User: Here is an antibody Fv, numbered sequentially along each chain, and its target, a Rhabditida protein inferred to be mitochondrial NADPH:adrenodoxin oxidoreductase, possibly just one domain.

Target: MFELNSERLSLYCNVCLGRDVTYDELCKDYDAVVLAYGARRQKRLQIPNIQSKNVFSGGDFVSWYNAVPNMKAPNLDSNRAVIIGVGNVALDCCRILLSANSDRIIKSDMPTDILEHLSKSRINHVTIIGRRGPL

Starting design: VH: QVKLVESGGGVVQPGRSLRLSCEASGFTFSDYFMHWVRQAPGKGLEWVAVISDLGDNTYYADSVKGRFTISRDNSKNTVFMQMDSLRAEDTAVYYCHRENDEDFGDGDYWGQGTLVTVSS VL: DIQMTQSPSTLSASVGDRVTITCRASQSIRNELAWYQQKAGKAPKLLIYKASTLQSGVPSRFSGSGSETDFTLTISSLQPDDVATYYCQQRYSNHDTFGQGTKVEIK

Backbone model:
Amino acid sequence: MFELNSERLSLYCNVCLGRDVTYDELCKDYDAVVLAYGARRQKRLQIPNIQSKNVFSGGDFVSWYNAVPNMKAPNLDSNRAVIIGVGNVALDCCRILLSANSDRIIKSDMPTDILEHLSKSRINHVTIIGRRGPL
Amino acid sequence: QVKLVESGGGVVQPGRSLRLSCEASGFTFSDYFMHWVRQAPGKGLEWVAVISDLGDNTYYADSVKGRFTISRDNSKNTVFMQMDSLRAEDTAVYYCHRENDEDFGDGDYWGQGTLVTVSS
Amino acid sequence: DIQMTQSPSTLSASVGDRVTITCRASQSIRNELAWYQQKAGKAPKLLIYKASTLQSGVPSRFSGSGSETDFTLTISSLQPDDVATYYCQQRYSNHDTFGQGTKVEIK
């Protein structure tokens, strides 16, 4: 269980990427962008799946910290992150990002290399936006 | 209890139109993509159309594109399919389908279907 | 469109037999494959999605495997309740193509 406070987390529901806010605006306004709408949803909603310096897939991030082979470590040298999506992947990403330097993660059974990378995270605020609320 | 109920099927001549409705209950309708899937008598399943949760994205099978229009009214928990220029090969049971969300791991639900028969 | 070809079209087996149904896609669909069961006069029921993930409430005798173009649905020990037609569906493109179906019967 992670302890979170509102100064580090903002949630905006009923925000549609492409109508209420653009992908470019999010890339400009946030240091890191996590795409967590789901691959199937993102394809059908025509949301870009572009890997770049400050943009990464939420599914890839989850796979990476679960030690799935051949996954690249994300760039966590950023202050403010936005997560696009509110499903299980989005919430898992949010939990890990907000607790990356916590005693609970440090004492977890994660591999040492993953823990070292998380310990270097500079992320101090996460915004979650999505078309609906979490389940 | 998730429930999907189709209506609007019937017997029509080629070239005519029908409008199908599917009323949904037991879940937050505006959170889900909705599909139409059809099955001609004695034949297999054919995906027909999908509409996004807010109705802003739609996709159609090539066999119906330009003739069928999927739409939804989230205030009435209803998905529609307007079927124009009907052909004999459109004869089928039409199912309303709420596909499982692979990211949430939730349920997959179908209505009982409504029969559309197109014959001269 | 991505074509999905199932084999066999009809399969007869005894209760307790291991049953295998195959599905081939005309191009790679990665793991975006679902399996449905349809009993006579009923709507289809989802068994498996993402090639190998068992839907909640589906008996563990059902399993799925494969990736890219070649996929398999296995019933480890056929039961009378498993008499049905089985369909694969690709979920990779925006057009969710079904296979033509495999009818499973008890001898």

How does the design sit?

Reply: The prediction gives it no reliable placement on the target. It serves as the reference until a trial improves on it. All structures and binding effects here are computed estimates that experiments would have to confirm.

User: What does light N94Q do in CDR-L3?

Reply: Predicted binding is essentially unchanged. Glutamine extends the same amide by one carbon, and the antibody's position stays uncertain. The mutation is not kept.

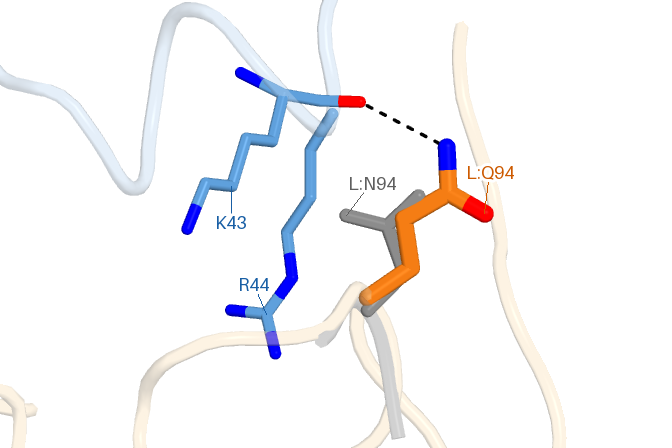
Light N94Q near target K43 and R44, with the designs superimposed, the old side chain gray, the new one orange and target residues blue. These views use one predicted model apiece and draw its polar contacts as dashes; the description keeps to bonds found in a majority of the models.

User: What about heavy L54G in CDR-H2 with heavy F104Q in CDR-H3?

Reply: The pair is predicted to be tolerated, with no real gain. Both remove hydrophobic bulk, but neither design docks convincingly, so this says little about those side chains. The reference stays.

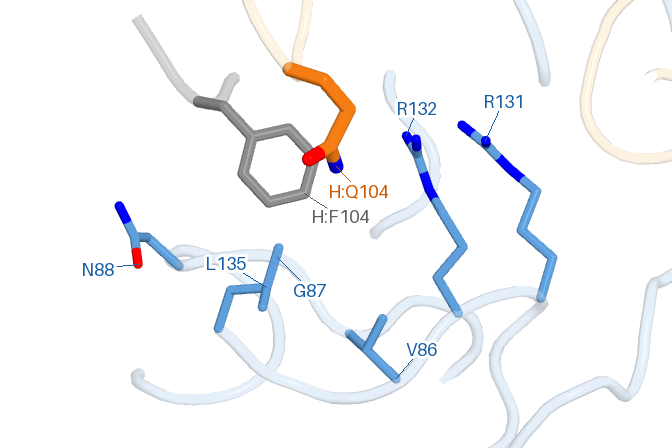
Heavy F104Q with target V86, G87, N88, R131, R132 and L135.

User: And light A34L in CDR-L1?

Reply: The calculation disfavors it. Leucine needs more room than alanine, but without a dependable pose, contacts cannot explain the result. Alanine stays.

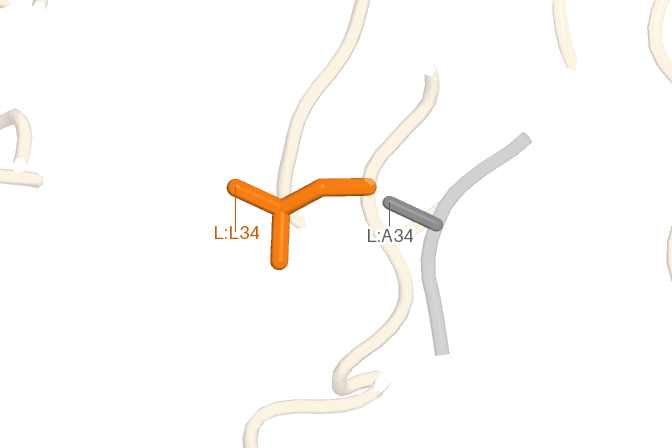
Light A34L, with no target residue close enough to draw.

User: How do heavy F33N in CDR-H1 and heavy E102Y in CDR-H3 fare?

Reply: This variant is predicted to bind more weakly and is dropped. One mutation trades an aromatic ring for an amide, and the other an acid for a ring. Placement remains unresolved, and their effects cannot be separated.

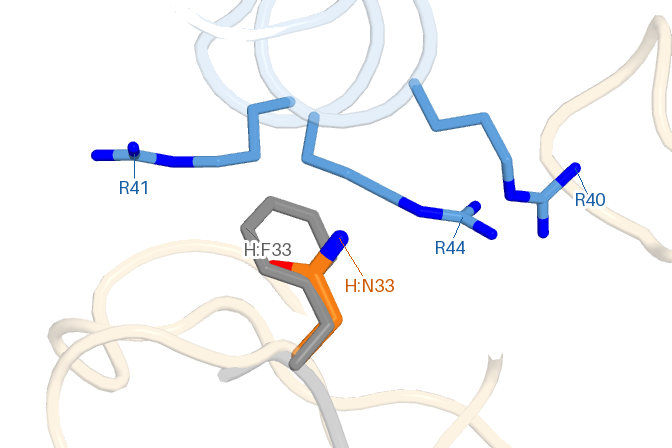
Heavy F33N near target R40, R41 and R44, with the designs superimposed.

User: What happens with heavy D106E in CDR-H3?

Reply: The modelled interaction stays about level. The negative charge reaches a little farther, but no clear binding mode emerges, and the reference is unchanged.

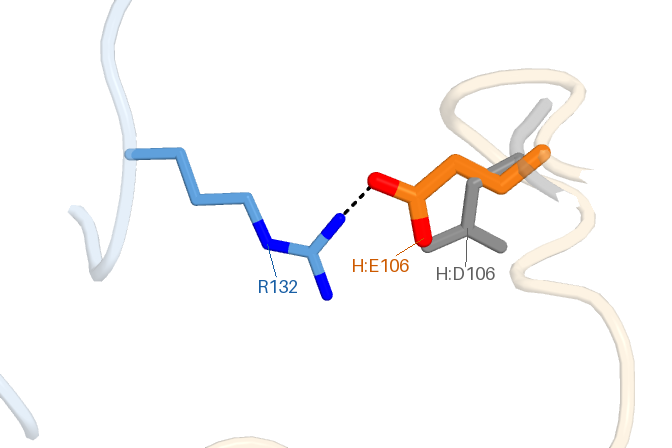
Heavy D106E near target R132, with the designs superimposed.

User: Suppose heavy E102Y is paired with light D96Q in CDR-L3?

Reply: That is a predicted loss, so neither is kept. Each removes a negative charge, and the complex is still ill defined. Both trials containing heavy E102Y fare worse, which casts suspicion on it without isolating it.

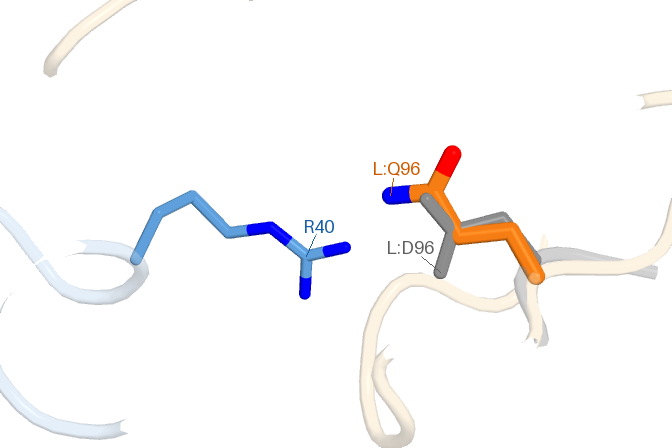
Light D96Q near target R40, with the designs superimposed.

User: What of heavy D101M and F104L, both in CDR-H3?

Reply: The modelled interaction gets weaker. An acid becomes hydrophobic and a ring becomes a smaller branched side chain, but there are no trustworthy contacts to show which matters. The starting design remains the reference.

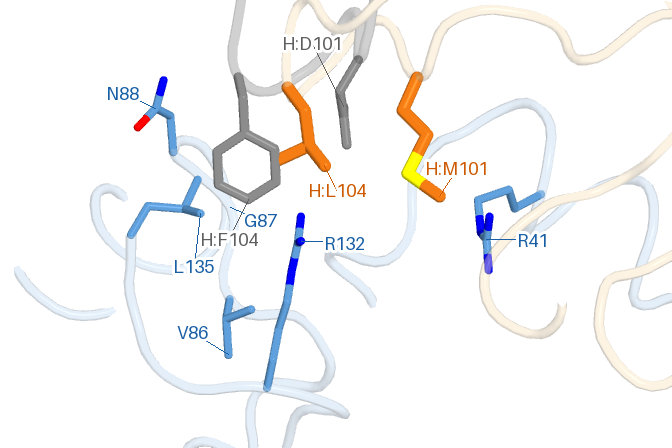
Heavy F104L and D101M with target R41, V86, G87, N88, R132 and L135.

User: How about heavy F33D, D103E and D106E together with light N94Q?

Reply: This combination is predicted to bind more tightly, and it becomes the reference. A defined pose now appears. Heavy D33 lies against target R44 and forms a salt bridge with it. Heavy E103 rests on target Y37, hydrogen-bonds to the backbone of V86 and G87, and pairs with R131. Heavy E106 pairs with target R132, while light Q94 hydrogen-bonds to the backbone of target K43.

An added acid and longer acidic side chains plausibly suit this arginine-rich surface. Heavy D106E and light N94Q each made little difference alone, so the gain may come from the other mutations or from the combination.

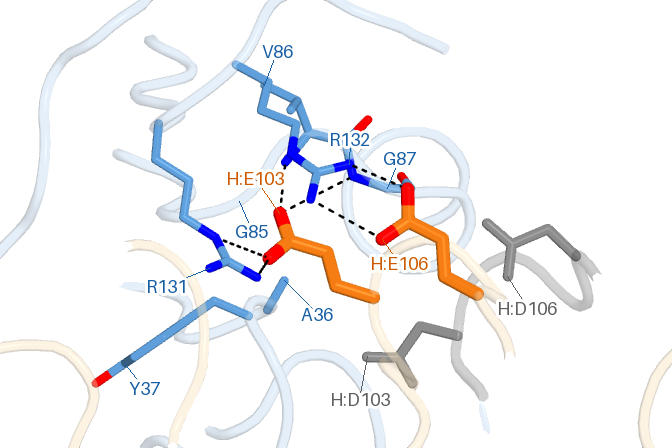
Heavy D103E and D106E with target A36, Y37, G85, V86, G87, R131 and R132.

User: From there, what do heavy D31S, D33N, Y59H and E106K do?

Reply: They are predicted to be severely damaging, and the pose is no longer reliable. In the reference, heavy D31 in CDR-H1 forms a salt bridge with target R132 and a backbone hydrogen bond to R131. Heavy Y59 in CDR-H2 leans on target R44 and hydrogen-bonds to Q46. Heavy D33 and E106 pair with target R44 and R132, respectively.

Neutralizing two acids and reversing a third probably spoils the charge match, though the shorter histidine could contribute too. None is carried forward.

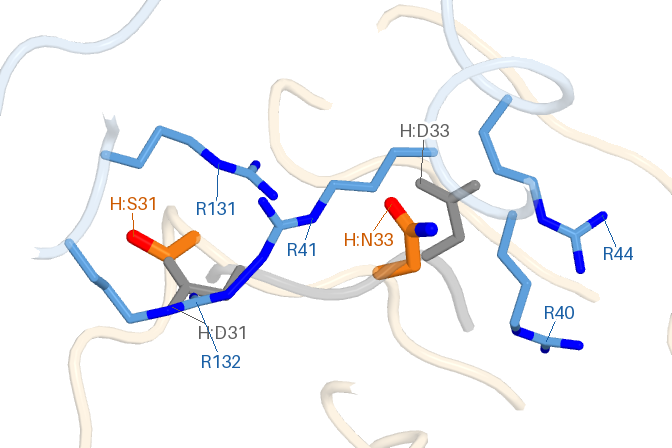
Heavy D31S and D33N with target R40, R41, R44, R131 and R132.

User: What does light A34L do in the current reference?

Reply: It is again a predicted loss and is discarded. Neither residue makes lasting contact with the target, so the interface offers no direct explanation. Leucine may crowd the antibody's own structure, which would fit both trials.

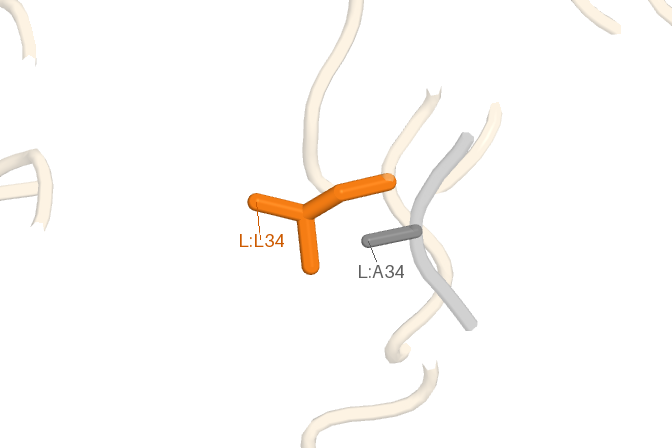
Light A34L, with no target residue within drawing range.

User: And heavy S52N in CDR-H2 with heavy N100L in CDR-H3?

Reply: The modelled interaction gets much stronger, making this the new reference. Heavy S52 only grazes target R44, and neither N52 nor the old or new residue at heavy 100 holds a consistent target contact.

The changes appear elsewhere. Heavy D33 gains a salt bridge to target R41, heavy E99 gains one to target R44, and heavy E102 settles against target G38. Heavy E103 gives up its hydrogen bond to the target G87 backbone. The mutations may reshape the loops so that existing acids fit better, but neither can be credited alone.

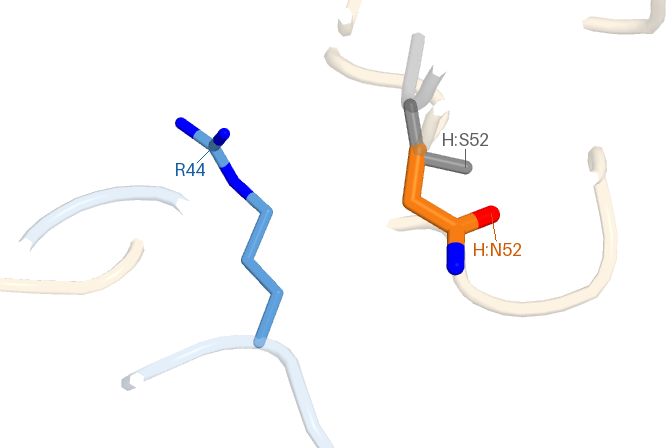
Heavy S52N with target R44.

User: What about heavy D53S and E99Q with light R30F and Y92D?

Reply: The calculation strongly disfavors them, and the docking becomes uncertain. In the reference, heavy D53 in CDR-H2 forms a salt bridge with target R41, and heavy E99 in CDR-H3 with target R40 and R44. Light R30 in CDR-L1 pairs with target D60, and the backbone of light Y92 in CDR-L3 hydrogen-bonds to target K43.

Serine, glutamine and phenylalanine cannot form those ion pairs, a likely reason for the loss that the new light-chain aspartate does not offset. The reference stands.

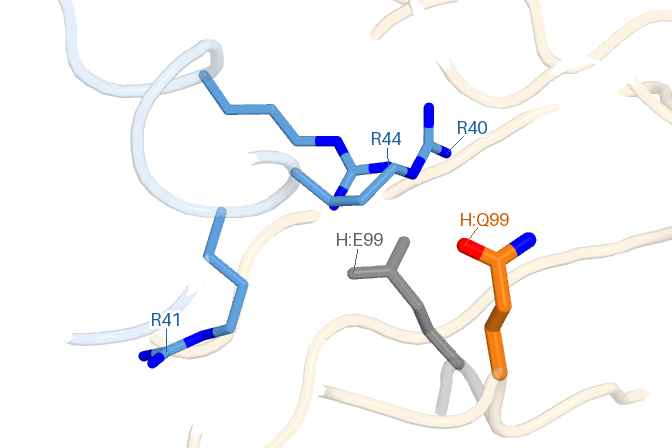
Heavy E99Q with target R40, R41 and R44, with the designs superimposed.

User: How do heavy D33T, L54V, E99D and F104D fare?

Reply: This variant is predicted to bind far more weakly and has no settled placement, so it is rejected. Threonine removes the charge that heavy D33 presents to target R41 and R44. Aspartate at heavy 99 keeps its charge but may fall short of target R40 and R44. Valine shortens heavy L54, which rests against target G18 and R19. Aspartate also replaces the heavy F104 ring lying on target V86, R131 and R132.

Net charge is unchanged, suggesting that charge placement and shape matter, although individual effects are unresolved.

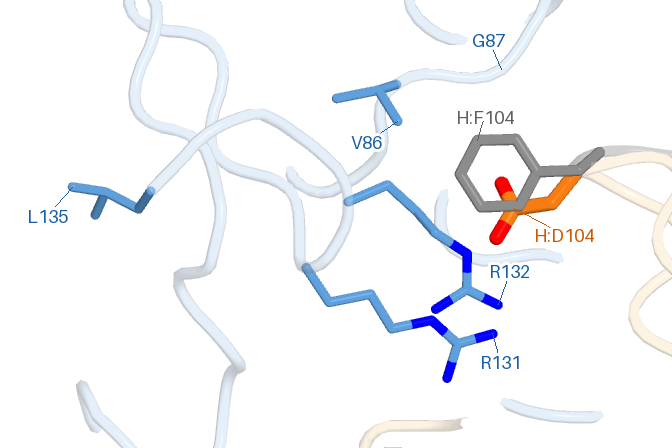
Heavy F104D with target V86, G87, R131, R132 and L135.

User: What does light R91G do in CDR-L3?

Reply: It is predicted to be advantageous and becomes the reference. Light R91 lies against target R40 and hydrogen-bonds to it through the backbone. The glycine's backbone bonds to target K43 instead, while light Y92 loses its own bond there.

Heavy L100 now meets target R40, and light E32 meets target A39. Heavy D31 exchanges close packing with target R131 for a salt bridge. Removing a bulky positive side chain beside target R40 probably relieves repulsion and makes room.

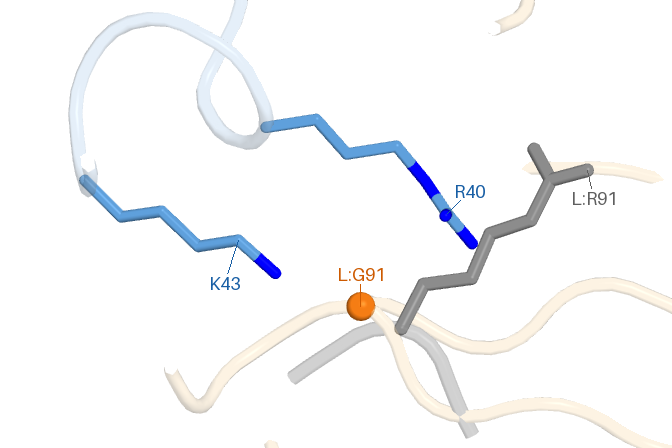
Light R91G with target R40 and K43.

User: Which design is best overall?

Reply: It is the one carrying heavy F33D, S52N, N100L, D103E and D106E with light R91G and N94Q. It is predicted to bind far more tightly than the start, with a well-defined interface.

Its sequence: VH: QVKLVESGGGVVQPGRSLRLSCEASGFTFSDYDMHWVRQAPGKGLEWVAVINDLGDNTYYADSVKGRFTISRDNSKNTVFMQMDSLRAEDTAVYYCHRELDEEFGEGDYWGQGTLVTVSS VL: DIQMTQSPSTLSASVGDRVTITCRASQSIRNELAWYQQKAGKAPKLLIYKASTLQSGVPSRFSGSGSETDFTLTISSLQPDDVATYYCQQGYSQHDTFGQGTKVEIK

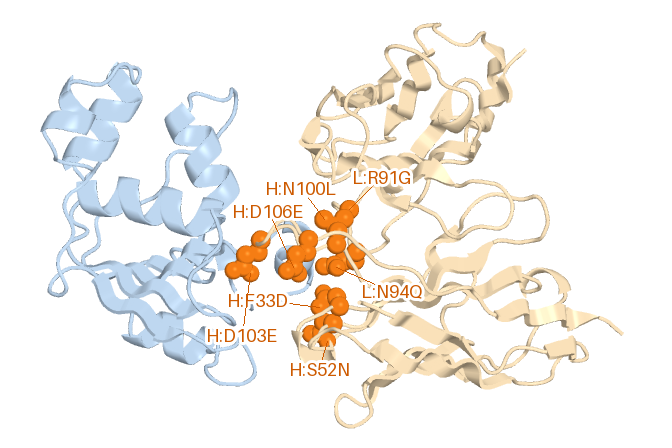
The whole final complex, with the target pale blue, the binder pale orange and side chains that differ from the start as orange spheres.

User: What does this target want from a binder?

Reply: The predictions favor well-placed acids facing two basic patches. Against the target's helical R40, R41, K43 and R44, these are heavy D33, D53 and E99 and light D96. Against its loop residues R131 and R132, they are heavy D31, D101, E103 and E106. Heavy E102 and E103 also hydrogen-bond to the target backbone, as does the amide of light Q94, while light R30 supplies a positive partner for target D60.

Hydrophobic and aromatic side chains complete the modelled fit: heavy L54 on target G18 and R19, heavy Y59 on R44, heavy L100 on R40, and heavy F104 on V86 and the neighboring arginines.

The clearest individual preferences are glycine over arginine at light 91 and alanine over leucine at light 34. The combined mutations also argue against neutralizing or reversing the interface charges, or shrinking the side chains that fill out the contact surface.